The target is a deazaflavin-dependent oxidoreductase of the nitroreductase family, from Actinomycetota. The site lies near the start of the sequence shown, where a helical stretch rich in methionine and other nonpolar residues runs into a loop carrying positive charges.

Target sequence: MSMPDGMLRTMGKLNVPVYRLTRGRVMGKVGHAPVLLLTSIGRRSGQPRTAPVVFLADGANVIVIGSNAGNVREPAWSHNLKANVDAEVEIGSDRRLVSARVADGEERAELWRKMNAQYAGFDDYDERTSRDIAVFVLEPR

Starting design, a 90-residue minibinder: MDDRAVLRALKRDLKKVKSPADLSRIQKKIVAFLRLVRRRVPNPYMKSFLSDLIDAILEAGPDGPELRKLLDAALQALQAIIDQQEADDQ

Folding the sequences together gives this model.
């Protein structure tokens, strides 16, 4: 278990309440990587699902990667965003409605590089594994 | 006294709190236990989480509902950390 994933897994259901209670002072970063709360629509349940996610700010857009650093298994929210692009992000106390799209080609490669530069946990992936991980661009709506 | 016994006692004490003075006393005990656990966990992200949680607790107002919620969250986090350490030792 990678060290960032170990902390997130251990806190489990506590992550979201602690983030909100402290307006992002606690759980607002992992190492140096900033964290938001992402609310997606559950693919199976149709209910809102909220999870802490490392992100990159890119102008008006928010970039998230369909893995937790060091964990190659696709998180539930990534499946949810592929099924329903409507989502909400919460950064500290700031809430924004967003629409997800999957980056591909050169855009994906550049955003992957930028995210990896900001957050070193992704540099442990081999090339094949990194190609399978979705890079989402969350655009204001 | 082992970690589980300390945790049970703190949960009991927090449940019995009737006054701000009691809450302040329990806050000090919970912060002390958080610092002790922080010192021994090897994961630097967990250390940082515990540091941020301690700071949030110390910055909270003594009469606000925020402090009690933070202390409850701290006890749940301590429980989760202790449970994880036991699982890792298996």
């Amino acid at each position: 278990m990678s060290m960032p994933d170990g902390m997130l897994r251990t806190m489990g259901k506590l992550n979201v309440p602690v983030y909100r209670l402290t307006r992002g002072r606690v759980m607002g970063k992992v190492g140096h990587a900033p964290v938001l709360l992402l609310t997606s629509i559950g693919r199976r349940s149709g209910q809102p699902r909220t999870a802490p996610v490392v992100f990159l700010a890119d102008g008006a857009n928010v970039i998230v990667i369909g893995s937790n650093a060091g964990n190659v298994r696709e998180p539930a929210w990534s499946h949810n965003l592929k099924a329903n692009v409507d989502a909400e992000v919460e950064i500290g106390s700031d809430r924004r409605l967003v629409s997800a799209r999957v980056a591909d080609g050169e855009e994906r490669a550049e955003l992957w590089r930028k995210m990896n530069a900001q957050y070193a946990g992704f540099d442990d992936y081999d090339e094949r594994t990194s190609r399978d991980i979705a890079v989402f661009v969350l655009e204001p709506r | 006294m082992d970690d589980r016994a300390v945790l049970r006692a703190l949960k009991r004490d927090l449940k019995k709190v009737k006054s701000p003075a009691d809450l302040s006393r329990i806050q000090k005990k919970i912060v002390a236990f958080l610092r002790l656990v922080r010192r021994r966990v090897p994961n630097p992200y967990m250390k940082s989480f515990l540091s941020d949680l301690i700071d949030a607790i110390l910055e909270a107002g003594p009469d606000g509902p925020e402090l009690r919620k933070l202390l409850d969250a701290a006890l749940q986090a301590l429980q989760a950390i202790i449970d994880q350490q036991e699982a890792d030792d298996q």

The binder faces this site mainly with helices 3 and 4. Every structure and every effect on binding described here comes from computation, not experiment. Each trial mutates the current lead, initially the starting design, and is compared with it.

## Trial 1: I81V

The thing to know about I81V is that it is predicted to weaken the interaction greatly. I81, on helix 4, rests against target M11. Valine is one carbon shorter and less suited to a helix, so it may fit less snugly. No reliable bound structure emerges, however, to confirm that.

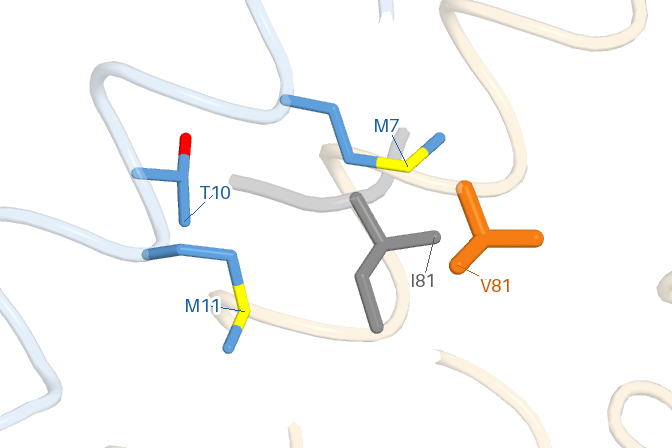
Binder I81V beside target M7, T10 and M11, with the old side chain gray, the new one orange and target residues blue. Each close-up shows one of several predicted models, with close polar atoms joined by dashes; only those that persist from model to model count as bonds in the text.

## Trial 2: Y45L and M46H

The Y45L, M46H variant is predicted to bind much worse. On helix 3, Y45 spreads across target M3, P4, M7, V30 and G31, while M46 meets M7, T10 and M11. Leucine gives up the broad ring and histidine brings polarity to a greasy patch. Either could explain why the variant cannot be placed with confidence.

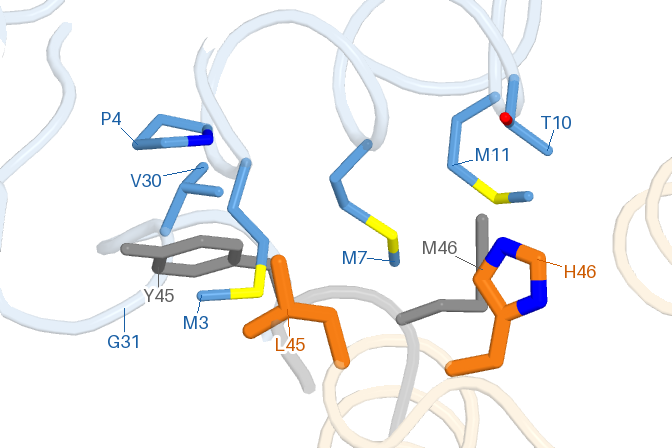
Binder Y45L and M46H with target M3, P4, M7, T10, M11, V30 and G31.

## Trial 3: P44A and E59M

Set against the current lead, P44A with E59M falls far behind in predicted binding. P44, at the start of helix 3, touches target M3, and E59 forms a salt bridge with target R25. The pair removes both a rigid ring and a complementary charge. The binding geometry becomes uncertain, and the two effects cannot be separated.

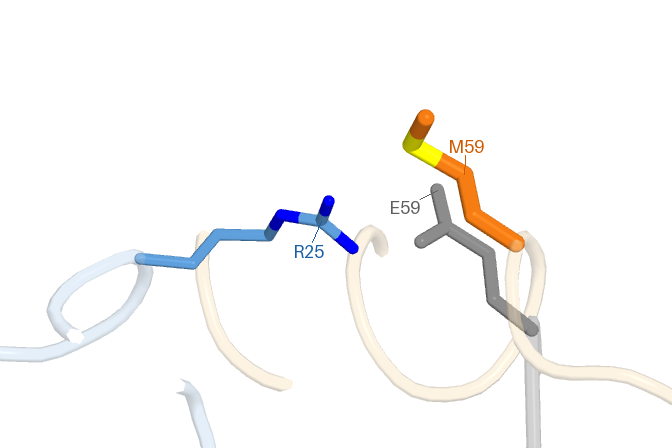
Binder E59M beside target R25.

## Trial 4: Y45F

Y45F is predicted to weaken the interaction sharply. Phenylalanine keeps the ring that covers the target's M3, P4, M7, V30 and G31, yet no dependable complex results. Only the hydroxyl is missing, and it has no identified hydrogen bond to the target, so the contacts do not explain the loss.

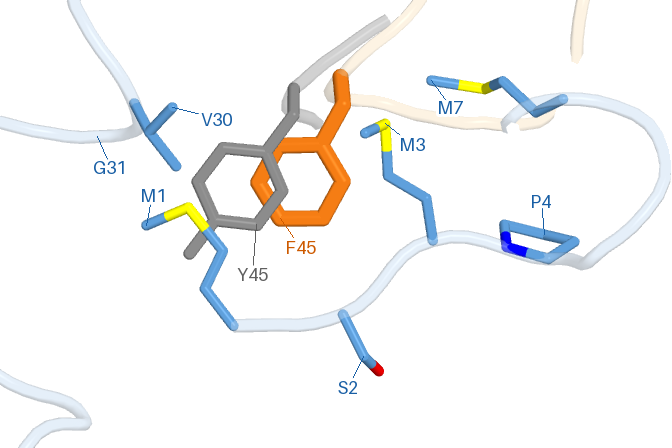
Binder Y45F with target M1, S2, M3, P4, M7, V30 and G31.

## Trial 5: A56K

The A56K variant binds far worse in the prediction. A56, on helix 3, only grazes target R25 and V26. Lysine adds bulk and a positive charge near that arginine, so crowding or repulsion is plausible, although its own placement is unresolved.

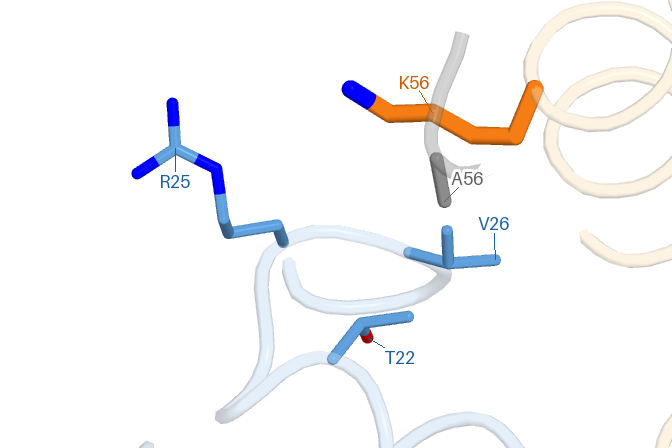
Binder A56K near target T22, R25 and V26.

## Trial 6: K69R and A73R

Together, K69R and A73R are expected to underperform the current lead by a wide margin. On helix 4, K69 lies against target L21 and A73 brushes V18. This nonpolar surface offers little to an arginine's charged tip, which may be why no convincing arrangement is found. Neither mutation is tested alone.

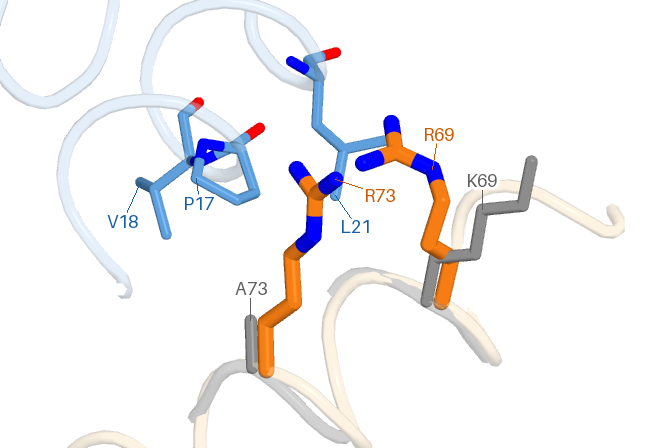
Binder K69R and A73R, laid onto the earlier design's pose, with target P17, V18 and L21.

## Trial 7: D52G

The point about D52G is that it greatly weakens the predicted interaction. D52, on helix 3, contacts target V26 and pairs with the positive charge of K29. Glycine can supply neither contact and also tends to loosen a helix. The model no longer settles on a bound position.

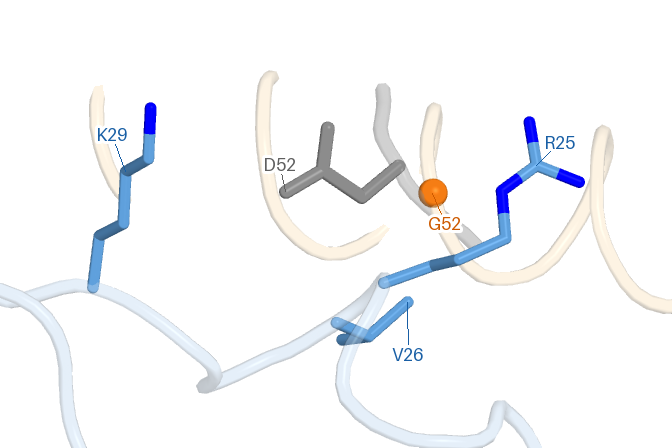
Binder D52G with target R25, V26 and K29.

## Trial 8: D52K

The D52K variant is predicted to bind worse. Lysine only skims target R25 and V26, losing the aspartate's closer packing and its salt bridge to K29. Taken with the glycine result, this suggests that a short acidic side chain suits the target's basic loop.

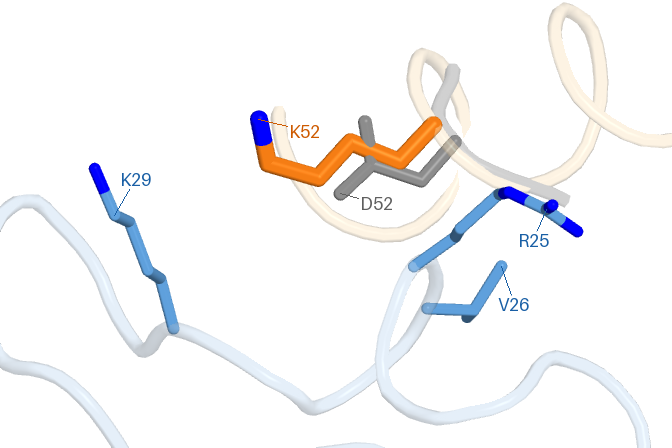
Binder D52K with target R25, V26 and K29.

## Trial 9: E66D and L70M

E66D with L70M trails the current lead badly in computed binding. On helix 4, E66 lightly touches target L21 and R23, and L70 sits against L21. Aspartate shortens the acid's reach, while methionine replaces a branched side chain with a more flexible one. With no trustworthy complex, the cause stays open.

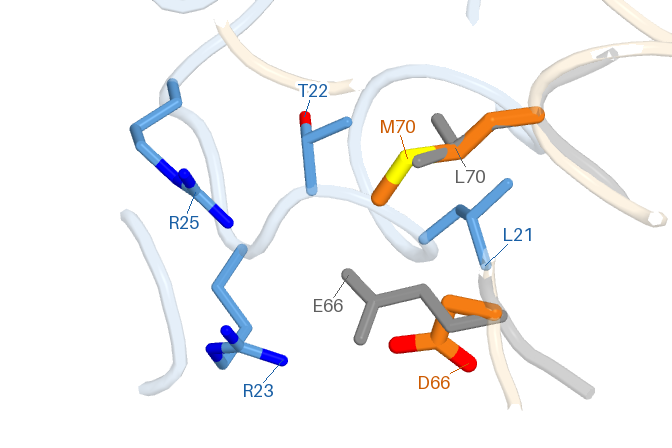
Binder E66D and L70M, laid onto the earlier design's pose, with target L21, T22, R23 and R25.

## Trial 10: S48Q

The thing to know about S48Q is that it is predicted to strengthen the interaction. S48, on helix 3, has no lasting contact with the target, whereas the longer glutamine forms a hydrogen bond with the backbone of target G31. Binder F49 also gains packing against V18, and L53 against V26, suggesting that the new bond helps seat the helix. S48Q is carried forward in the current lead.

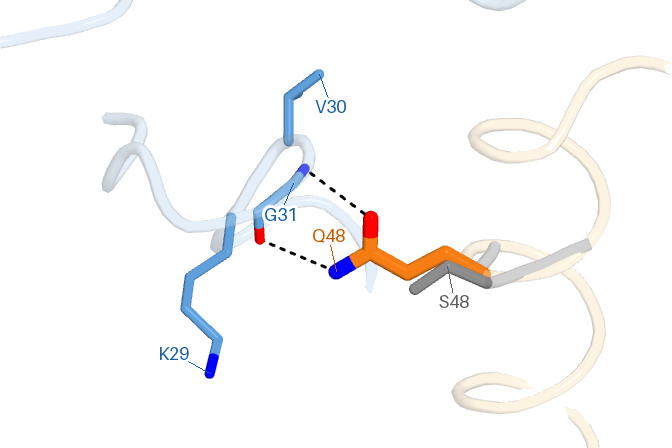
Binder S48Q with target K29, V30 and G31.

## Trial 11: F49Y and A80M

The F49Y, A80M variant is expected to bind worse. F49, on helix 3, nestles among target M7, M11, V18, V26 and M27, and tyrosine loses M7 and V18. On helix 4, M80 presses on target M11 and L14, which alanine hardly reached, but binder A77 loses its contact with M11. A hydroxyl may be unwelcome in the nonpolar pocket, though A80M could also contribute.

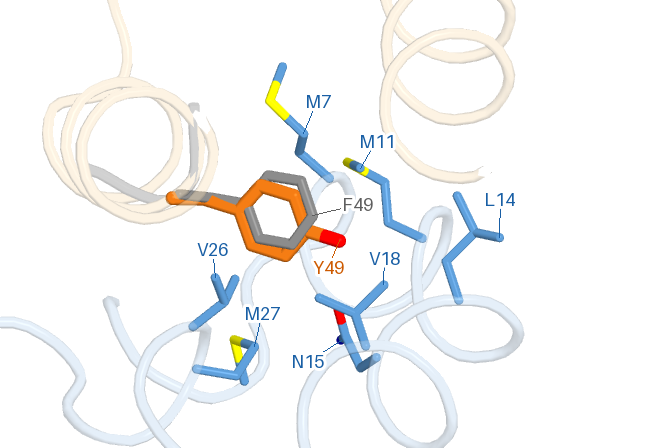
Binder F49Y among target M7, M11, L14, N15, V18, V26 and M27.

## Trial 12: P44L

Against the current lead, P44L fares far worse in predicted binding. In this background, neither proline nor leucine holds a steady target contact. Further along helix 3, however, F49 loses target V18 and L53 loses V26. Proline may help by shaping the start of the helix, which would also fit the earlier trial containing P44A.

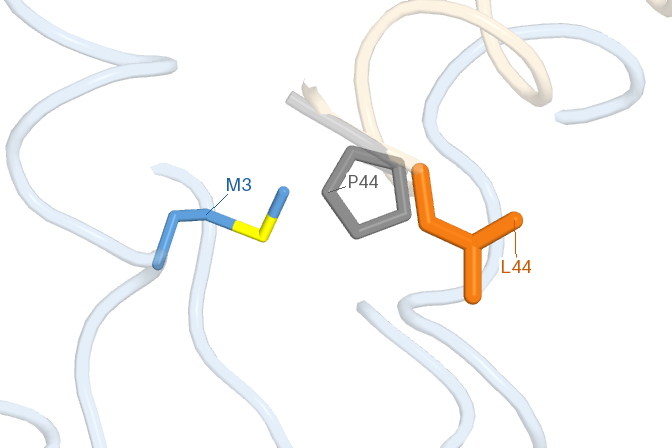
Binder P44L near target M3.

## Trial 13: Q76I

Q76I is computed to weaken the interaction markedly. Both side chains at this helix 4 position touch target L14. The losses appear on helix 3, where Y45 leaves target P4, M46 leaves T10, and Q48 drops its hydrogen bond to G31. Isoleucine branches close to the backbone and may shift how the binder sits, so extra hydrophobicity is no guarantee of a better fit.

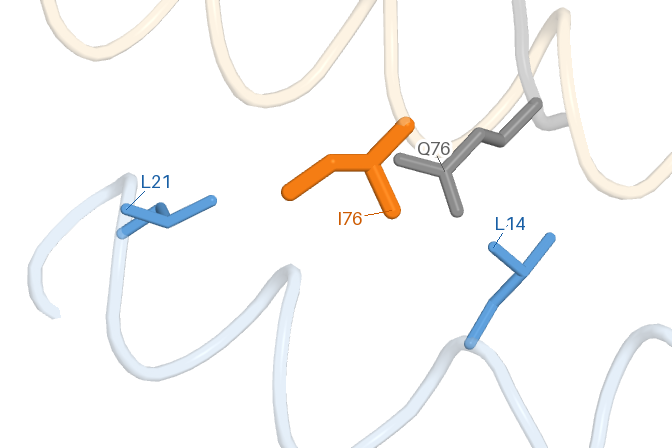
Binder Q76I with target L14 and L21.

## Trial 14: E66D and A77K

The E66D, A77K variant is predicted to bind much worse. In the current lead, E66 forms a salt bridge with target R23, while aspartate contacts L21 instead. A77, also on helix 4, trades its packing against target M11 for a lysine hydrogen bond to that residue's backbone. Meanwhile, Y45 loses target P4, and M46 loses M7 and T10. Lysine may be too large here, but E66D is never tested alone and could share the responsibility.

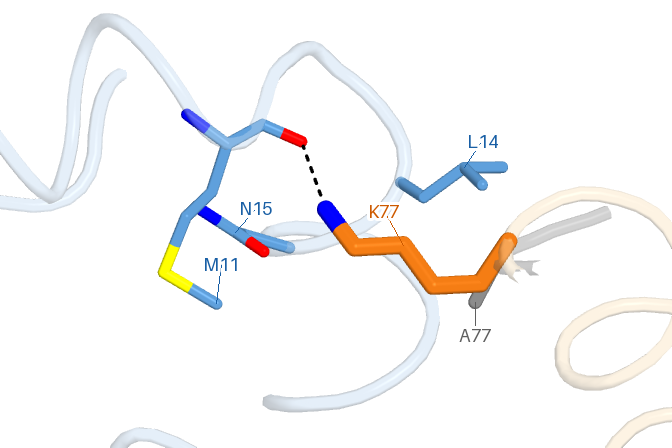
Binder A77K with target M11, L14 and N15.

## Trial 15: N43E

N43E is expected to fall well short of the current lead. N43, in the loop before helix 3, bonds to the backbone of target M3 in the starting design but only brushes G6 and M7 in this lead. Asparagine often caps a helix and can donate a hydrogen bond, roles that glutamate's side chain fills poorly. That may matter, though the variant yields no reliable complex to inspect.

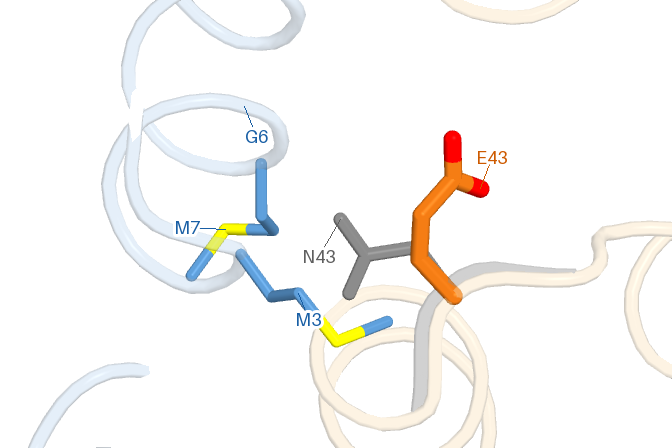
Binder N43E, laid onto the earlier design's pose, with target M3, G6 and M7.

## Trial 16: A73L and A80R

The point about A73L with A80R is that the pair strengthens the predicted interaction. Both alanines on helix 4 scarcely reach the target. L73 now packs against target P17, V18 and L21, while R80 lies along T10, M11 and L14 and forms a hydrogen bond to the backbone of M11. Both seem to fill unused space with suitable chemistry, so neither gets sole credit. They join S48Q in the current lead.

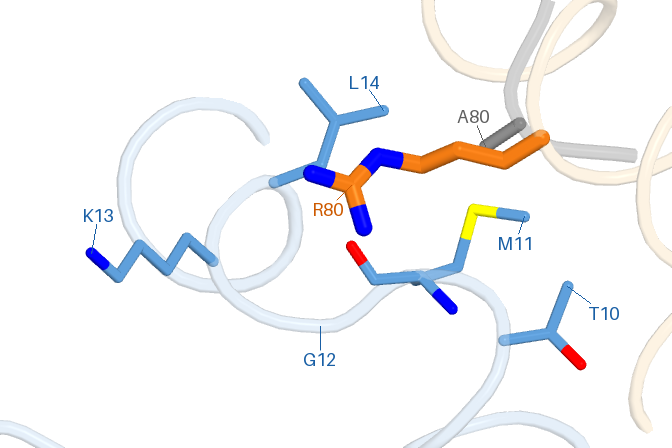
Binder A80R with target T10, M11, G12, K13 and L14.

## Trial 17: Y45A and L53A

The Y45A, L53A variant binds worse in the prediction. Tyrosine's broad coverage shrinks to faint contact with target M7 and V30, and A53 hardly reaches V26, where leucine packed. Binder N43 loses its hydrogen bond to target M3, present again in this lead, and F49 loses V18. Reduced nonpolar contact along helix 3 is the likely cause.

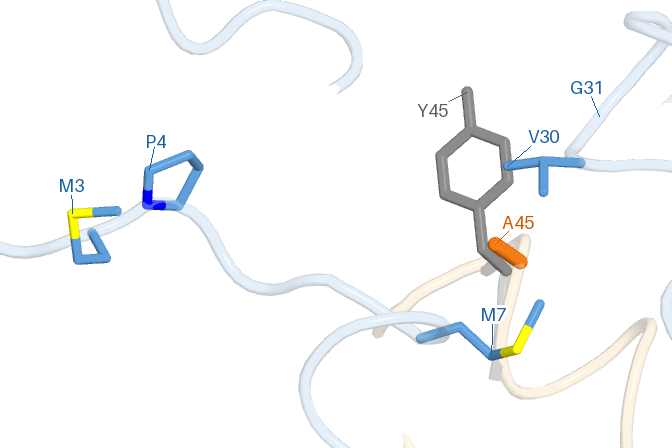
Binder Y45A with target M3, P4, M7, V30 and G31.

## Trial 18: L70S

Measured in the model against the current lead, L70S underperforms it by far. Small, polar serine retains only a trace of leucine's contact with target L21. On the other helix, Q48 loses its bond to target G31, suggesting that packing at position 70 steadies the wider interface.

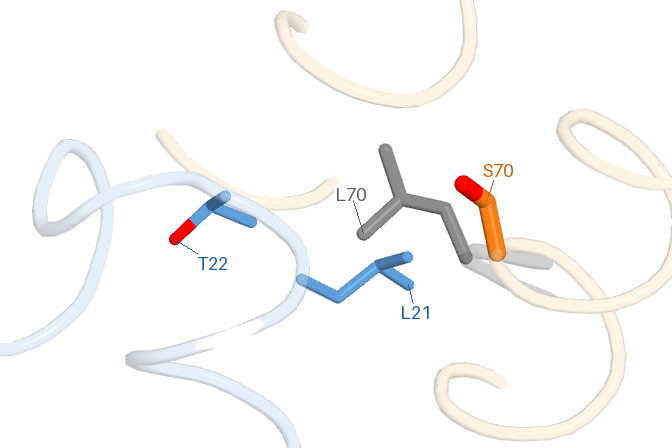
Binder L70S with target L21 and T22.

## What this target wants

The best design overall is the lead from trial 16. It carries S48Q, A73L and A80R and is predicted to bind far better than the starting design, with a confidently modelled interface.

Final sequence: MDDRAVLRALKRDLKKVKSPADLSRIQKKIVAFLRLVRRRVPNPYMKQFLSDLIDAILEAGPDGPELRKLLDLALQALQRIIDQQEADDQ

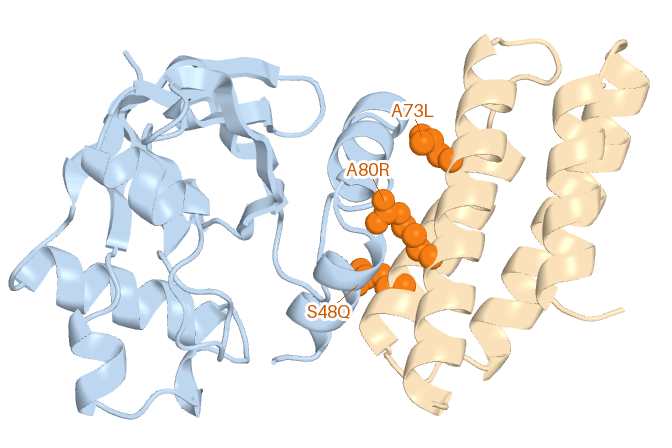
The final complex, with the target pale blue, the binder pale orange and side chains that differ from the start as orange spheres.

The predictions favor close nonpolar packing along the target's helical stretch. Binder Y45, M46 and F49 cover the region around target M7, with M46, F49, a small A77 and I81 meeting M11. Leucines suit binder positions 53, 70 and 73, facing target V26, L21 and the P17–V18 surface. Several of these preferences rest on paired mutations and remain tentative.

They also favor polar side chains that reach the target's backbone: binder N43 to M3, Q48 to G31 and R80 to M11. Near the basic loop, acids are preferred. Binder E59 pairs with target R25, and D52 resists both replacements tried, although its salt bridge to K29 is absent from the final model. P44 and Q76 are worth keeping, apparently for their influence on the overall fit.

The predictions argue against lysine at binder positions 52 and 56, smaller side chains at 70 and 81, and probably bulk at 77. Even conservative mutations deserve caution here, since Y45F and I81V each bring a large predicted loss.